Mutational analysis of a nanobody designed against a Nocardia DUF3168 domain-containing protein

Target, the DUF3168 domain-containing protein from Nocardia: MPRYPNVHEVLIALLSPIASTVKARRPAQPLPYNVVRRIGGNEDGITDRPVVRVDTYAATDERAEQLKEACRQRITESGGTLVGTILIDFAHEVSGGMDALASEPSDHRQSAVYQMSFRAS

Starting nanobody, numbered sequentially along the chain: QVQLQESGGGLEQAGDSLRLSCAASGLTSSNYMLGWFRQAPGKEREFVAYINLDFGGTYYTNSVKGRFTISRDNAKNTVYLQMNSLKPEDTAVYYCARARPNSPNLGPSGFDYWGQGTQVTVSS

Folding the sequences together gives this model.
Amino acid sequence: MPRYPNVHEVLIALLSPIASTVKARRPAQPLPYNVVRRIGGNEDGITDRPVVRVDTYAATDERAEQLKEACRQRITESGGTLVGTILIDFAHEVSGGMDALASEPSDHRQSAVYQMSFRAS
Amino acid sequence: QVQLQESGGGLEQAGDSLRLSCAASGLTSSNYMLGWFRQAPGKEREFVAYINLDFGGTYYTNSVKGRFTISRDNAKNTVYLQMNSLKPEDTAVYYCARARPNSPNLGPSGFDYWGQGTQVTVSS
Repeated sequence: MPRYPNVHEVLIALLSPIASTVKARRPAQPLPYNVVRRIGGNEDGITDRPVVRVDTYAATDERAEQLKEACRQRITESGGTLVGTILIDFAHEVSGGMDALASEPSDHRQSAVYQMSFRAS
Repeated sequence: QVQLQESGGGLEQAGDSLRLSCAASGLTSSNYMLGWFRQAPGKEREFVAYINLDFGGTYYTNSVKGRFTISRDNAKNTVYLQMNSLKPEDTAVYYCARARPNSPNLGPSGFDYWGQGTQVTVSS
């Protein structure tokens, strides 16, 4: 069976240089930070094409939007590059940010959805 | 006009600590990402640590995790590399570098401005 890269680990490595990046939100996590989750996508035995959501959290809506834009640029420019030993074939934004209330009143969240592509190793 | 100047290198014994500084000037509004690299004799320059001066993100190569801490001062134009539990394998010239805007590359080609380097030597 082909073995594909773990997209959560790829995104953590790609985005942690911008801000703290985790797979699951924890109570009282220091701001700002990103949460990354695979929400779909298919593989065909050669290529995996995960659909991932990146949630960015900050103290204000403006700061959350700025963090989202920094993450968007880093993700969308990552196609054809290596993260560690893993080649990212492509990475594209499929939906833009949305304002949403976070579970804590002082937290502001922006969300964006990307599709990425990886070959089996 | 970006200028980077490292300081704080020296000779230490294994197990000791040392703090390097990188003073930066001429930074633009390009995410303000700075990194530390090191180069041992006869080896290629390797990534050590990285900090985003705007959003506070940090990243470390595996061999230094838990021992080294990258940080910044409140003025946001100086970064520090706190090196604890030093080992002889940490001996190298340490360079401060500015990341190319929006580049995901953590290799040397992902960085467009470099300091002159500061020598760290760790004896056993």

All structures and binding effects described here were predicted by computation, and none was measured in the laboratory.

Mutant 1. Under F55W, the interface with the target was predicted to become much weaker than in the starting design, which served as the first reference. Binder F55, in CDR2, had packed against target I18, P32, R63, Q66 and L67, a site formed by nonpolar side chains and the stems of longer polar ones. With tryptophan, the nanobody could not be placed reliably on the target. The larger indole may have been a poor match for a site that suited a phenyl ring. F55 was retained.

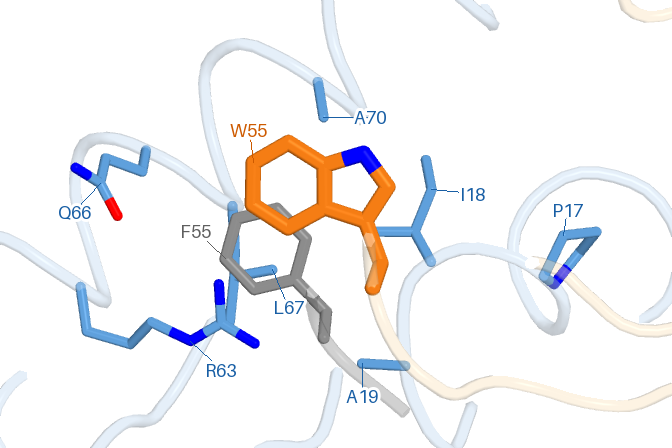
F55W beside target I18, R63, Q66 and L67, with the old side chain in gray, the new one in orange and target residues in blue. Throughout, dashed lines are the polar contacts of just the one model drawn; the description keeps to bonds found in a majority of the models.

Mutant 2. Predicted binding with F55N worsened sharply, and no dependable binding pose emerged. Asparagine is small and polar, and probably could not replace the nonpolar surface that the ring had laid against target I18, P32 and L67. The reference was unchanged.

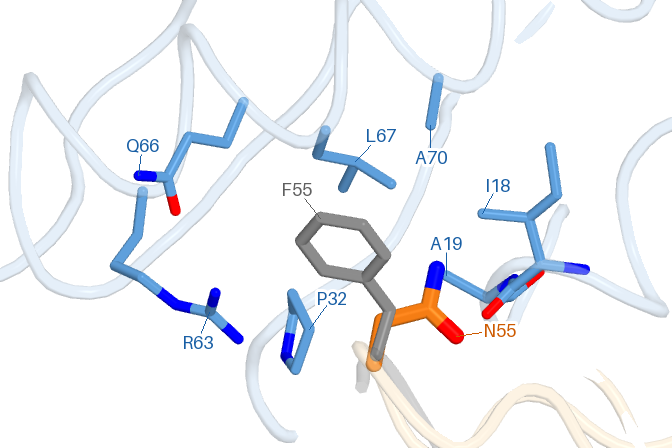
F55N overlaid on the reference pose, near target I18, P32, R63 and L67.

Mutant 3. All told, the L106I variant was predicted to bind the target about as well as the reference. Binder L106, in CDR3, only grazed target R74, and isoleucine did the same. An exchange between similar side chains at the margin of the interface apparently mattered little, and it was not adopted.

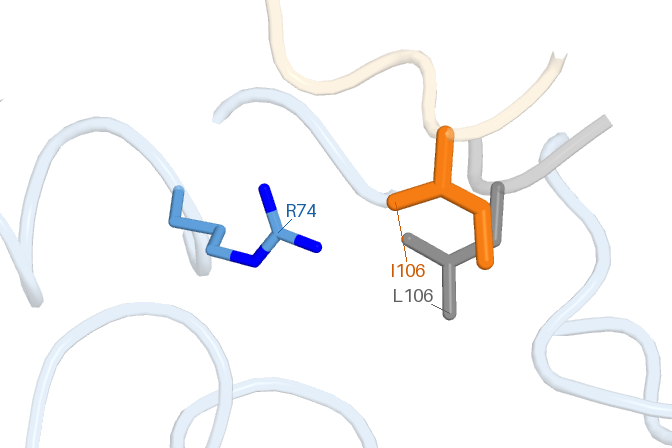
L106I beside target R74.

Mutant 4. Under Y59K, the modelled interface became stronger. Binder Y59, in CDR2, had rested against target A13 and P17, whereas lysine made no lasting contact with the target. The hydrogen bond from binder N102 to target Q73 also disappeared. These losses did not explain the improvement, although they suggested that the tyrosine's packing was dispensable. This mutant became the reference.

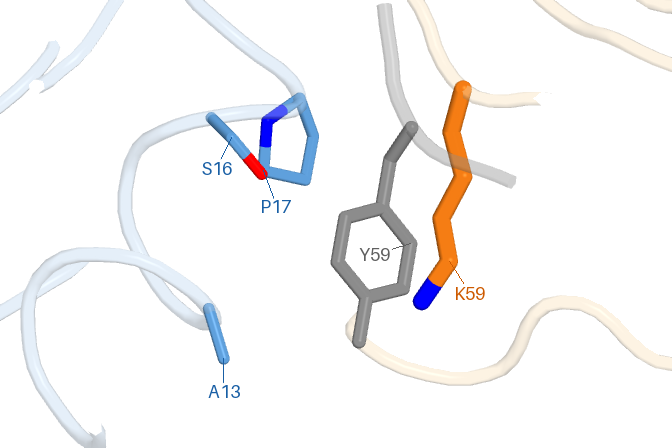
Y59K near target A13, S16 and P17.

Mutant 5. Binding with G56M and G57P was expected to worsen greatly. In the reference, binder G56 lightly brushed target I18, and the backbone of binder G57 was hydrogen bonded to the backbone of that same residue. The double mutant had no well-defined pose. Glycine permits backbone shapes that other residues disfavor, and proline both stiffens the chain and lacks an amide hydrogen, so the close approach of CDR2 may have been disrupted. The effects of the two mutations could not be separated, and both glycines were kept.

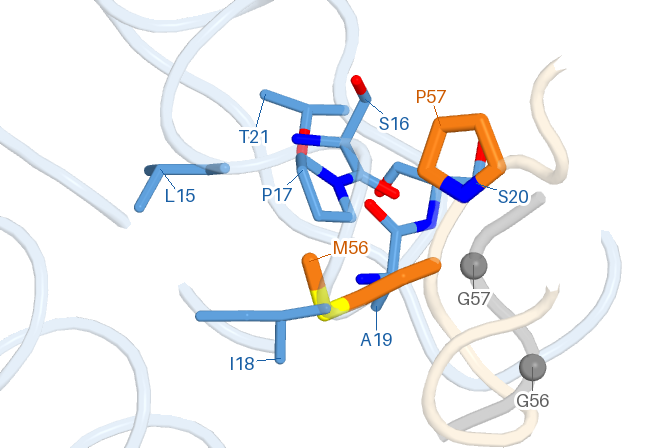
G56M and G57P overlaid on the reference pose, near target S16, P17, I18 and A19.

Mutant 6. The F55W variant, now carrying K59, was predicted to bind the target far more weakly. In this reference, binder F55 reached target A19 as well as I18, P32, R63, Q66 and L67. Tryptophan again left the placement of the nanobody uncertain, so K59 had not made the larger ring acceptable. The reference stood.

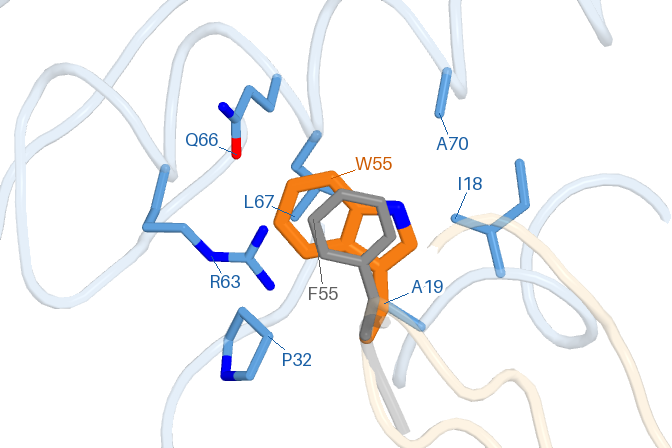
F55W overlaid on the reference pose, near target I18, A19, P32 and L67.

Mutant 7. Under F55L and P104W, the computed interface became much weaker. The pair removed the phenyl ring from the site around target I18 and L67 and put a bulky indole in CDR3, where binder P104 had made only glancing contact with target R74. No reliable pose was obtained, and this mutant alone could not show which mutation was responsible. Neither was carried forward.

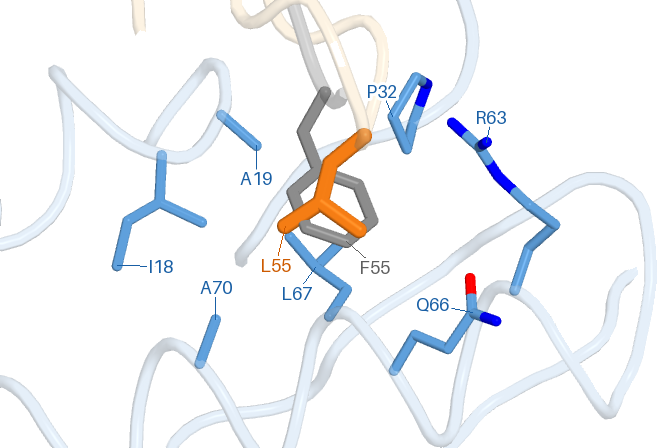
F55L, one of the paired mutations, near target I18, P32, R63 and L67.

Mutant 8. Predicted binding with M33P and F55V deteriorated markedly, with no trustworthy placement on the target. Binder M33, in CDR1, had lain just within reach of target P17. Proline could have distorted the backbone there, while the short, branched valine probably could not span the site occupied by F55. Either or both may have contributed, and the reference was retained.

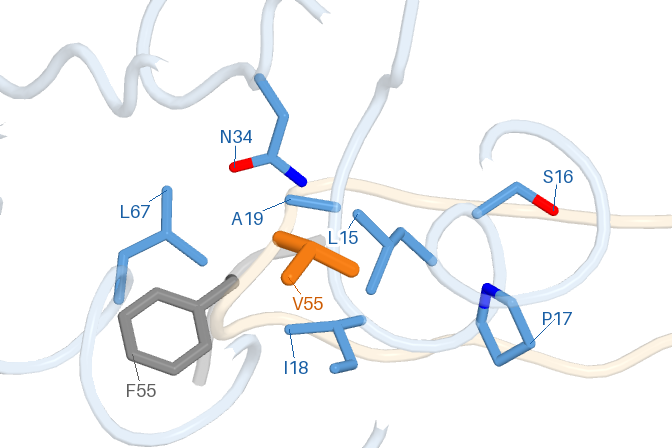
F55V, from the mutant also carrying M33P, overlaid on the reference pose near target I18, A19 and L67.

Mutant 9. All told, the F55L variant was predicted to bind the target far more weakly. Leucine preserved the hydrophobic character of binder position 55, yet the packing against target I18, A19, P32 and L67 gave way to an unresolved pose. The site therefore seemed to require the size and flat shape of a phenyl ring as well. F55L alone was sufficient for a loss like that of mutant 7, which left the effect of P104W unknown. F55 stayed.

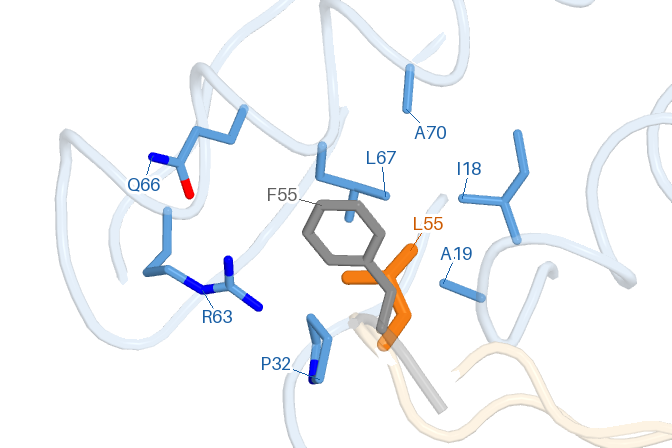
F55L overlaid on the reference pose, near target I18, A19, P32 and L67.

Mutant 10. Under Y50D and P104Y, the interface was predicted to become much stronger. Binder Y50, in CDR2, had packed against target P17, and aspartate made no persistent contact in its place. In CDR3, where P104 had only skimmed target R74, the new tyrosine lay against target P17, I18 and R74. Aromatic rings pack well on proline and along arginine side chains, and shortening residue 50 may have freed room for this ring to reach P17. Neither mutation was tested alone, so the gain belonged to the pair. Both entered the new reference.

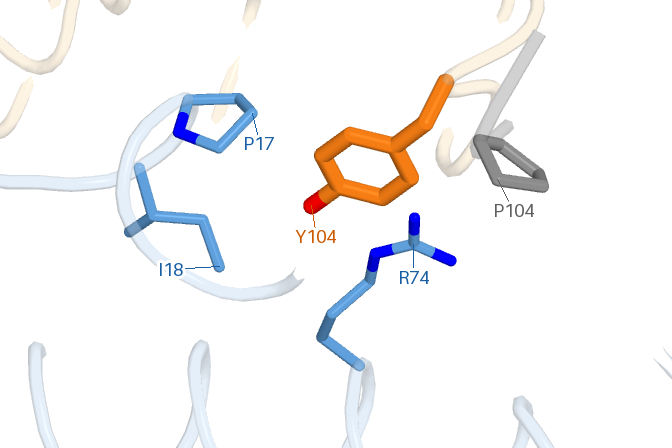
P104Y, from the mutant also carrying Y50D, beside target P17, I18 and R74.

Mutant 11. Modelled binding with D50Y and F55W worsened. The restored binder Y50 packed against target P17 again, and W55 touched the same target residues as F55: I18, A19, P32, R63, Q66 and L67. Tryptophan could thus be accommodated in this background, and the contacts alone did not account for the decline. A poorer fit of the indole, or crowding of binder Y50 and Y104 around target P17, was possible. The reference was kept.

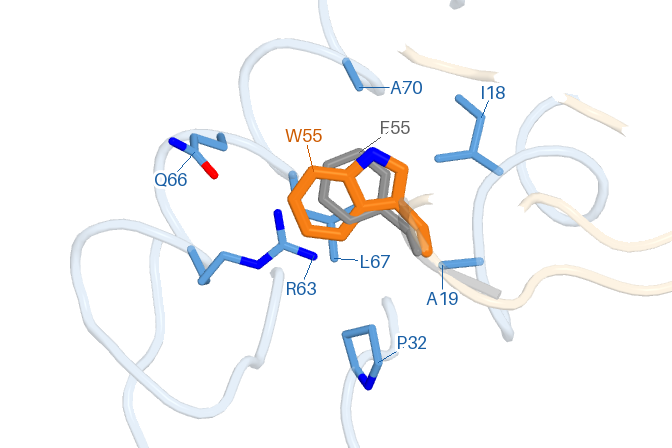
F55W, from the mutant also carrying D50Y, beside target I18, A19, P32 and L67.

Mutant 12. The variant with M33R and F55W was expected to bind the target far more weakly. In the current reference, binder M33 packed against target P17 and I18, so arginine brought a charge to a nonpolar patch. The mutant could not be positioned with confidence. Because F55W had already had this effect by itself in earlier backgrounds, the cost of M33R could not be judged. Both were discarded.

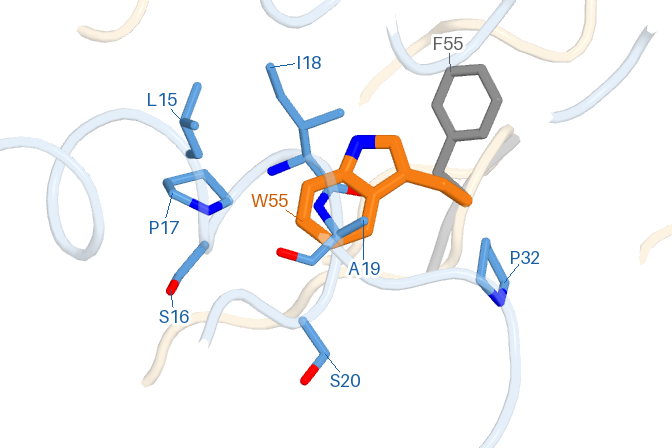
F55W, from the mutant also carrying M33R, overlaid on the reference pose near target I18, A19 and P32.

Mutant 13. Under Y32S and S109R, the computed interface became stronger. Neither binder position 32, in CDR1, nor position 109, in CDR3, made sustained contact with the target before or after mutation. Direct contacts therefore offered no explanation, although an indirect effect on loop shape or overall charge was conceivable. The two mutations were carried forward together as the reference.

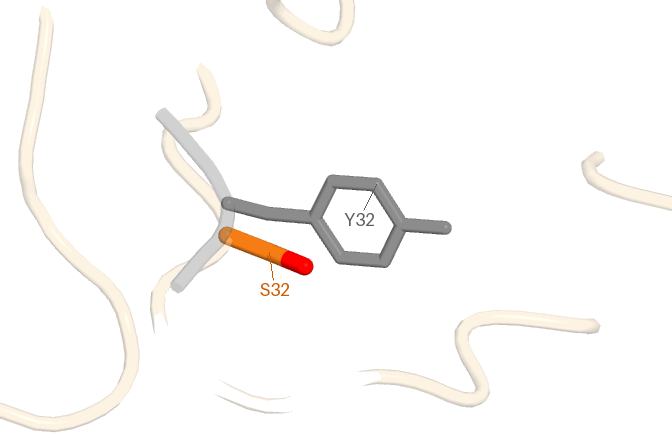
Y32S, from the mutant also carrying S109R, with no target residue near enough to be drawn.

Mutant 14. Predicted binding with D50Y and F55W, applied to this new reference, worsened. Binder Y50 regained its packing on target P17. W55 kept the contacts of F55 with target I18, A19, P32, Q66 and L67 and added R63, while binder N52 gained a hydrogen bond to the backbone of target P17. The additional contacts did not translate into a better prediction, and the reference was unchanged.

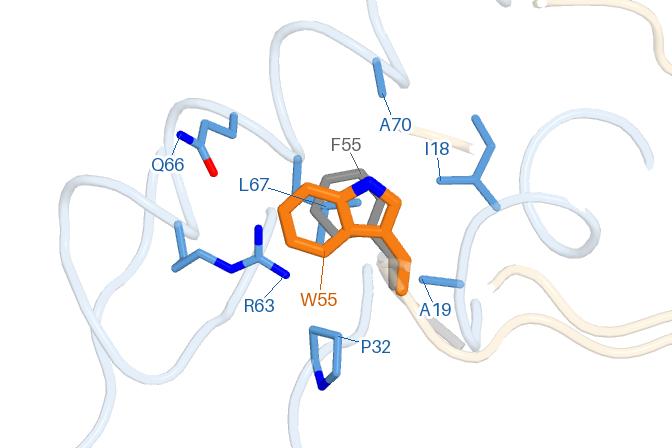
F55W, from the mutant also carrying D50Y, beside target I18, P32, R63 and L67.

Mutant 15. All told, the variant with D54E and F55W was predicted to bind the target far more weakly. Binder D54, in CDR2, had formed a backbone hydrogen bond with target R63, and the longer glutamate formed a salt bridge with that arginine instead. W55 picked up target R63 but lost A19, which may have reflected a shift in how the loop was seated. The charge pairing did not rescue the tryptophan mutant, although its own effect was not isolated. Neither mutation was kept.

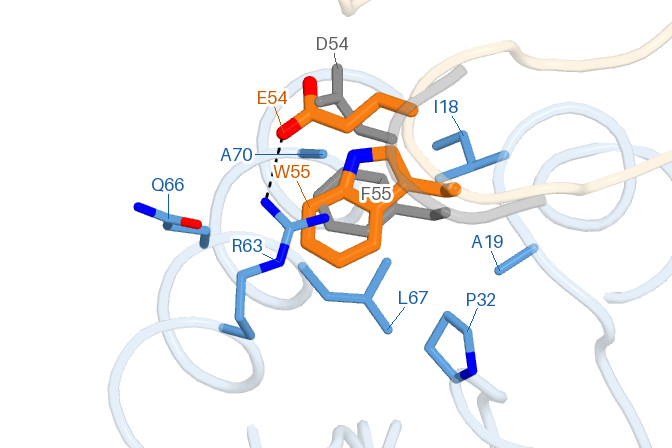
F55W and D54E near target I18, R63, Q66 and L67.

Mutant 16. Under F55Y and N102W, the modelled interface became much weaker, and no reliable pose remained. Tyrosine added a hydroxyl to the ring that packed among target I18, A19, P32 and L67, where a polar group might have lacked room or a partner. Tryptophan replaced binder N102, in CDR3, whose hydrogen bond to target Q73 was present again in this reference. The loss could not be assigned to either mutation, and the reference was retained.

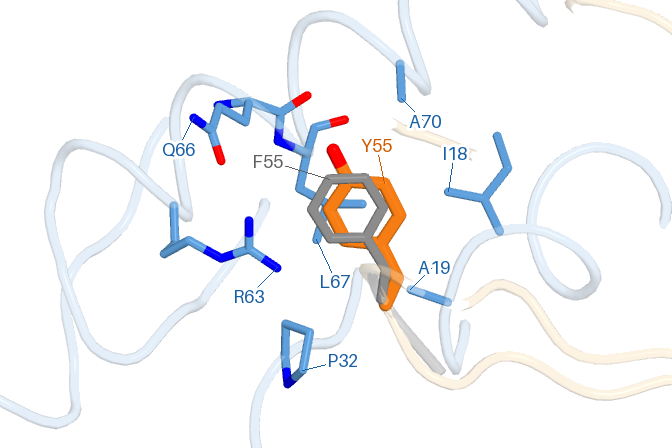
F55Y, from the mutant also carrying N102W, overlaid on the reference pose near target I18, A19, P32 and L67.

Mutant 17. Binding with F55L and N102T was predicted to worsen severely. The binding pose was indeterminate, so it was unclear whether the shorter threonine could preserve the hydrogen bond from binder N102 to target Q73. F55L alone had produced a similar loss in mutant 9 and may have been sufficient here. Both mutations were rejected.

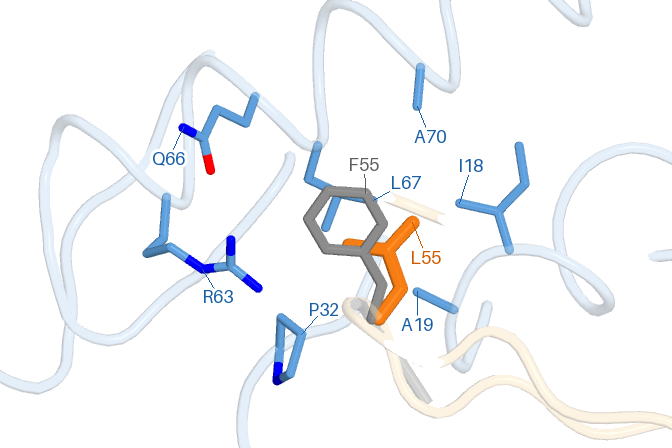
F55L, from the mutant also carrying N102T, overlaid on the reference pose near target I18, A19, P32 and L67.

The best design overall was mutant 13, which carried Y32S, Y50D, Y59K, P104Y and S109R. It was predicted to bind far better than the starting nanobody, and its interface was modelled with confidence.

Final sequence: QVQLQESGGGLEQAGDSLRLSCAASGLTSSNSMLGWFRQAPGKEREFVADINLDFGGTKYTNSVKGRFTISRDNAKNTVYLQMNSLKPEDTAVYYCARARPNSYNLGPRGFDYWGQGTQVTVSS

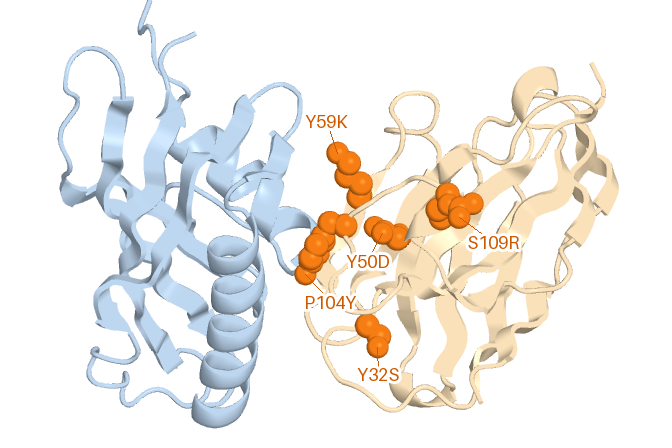
The final complex, with the target in pale blue, the nanobody in pale orange and the side chains that differ from the start as orange spheres.

The predictions favored a binder that covered the nonpolar patch at target P17 and I18 and the adjoining, largely helical surface. The clearest preference was for phenylalanine at binder position 55, against target I18, A19, P32, Q66 and L67. Tryptophan, leucine and asparagine were each strongly disfavored on their own, and tyrosine and valine appeared only in pairs that fared poorly. An aromatic Y104 across target P17, I18 and R74 was favored in combination with the short D50. Binder M33 and N52 completed the packing on the patch. Hydrogen bonds linked binder G57 to the backbone of target I18, D54 to target R63 and N102 to target Q73, although none was shown individually to be essential. K59 and the pair of S32 and R109 were also favored, for reasons the contacts did not reveal. Overall, the predictions argued against replacing F55, against introducing methionine and proline together at binder G56 and G57, and against assuming that added contacts would mean tighter binding.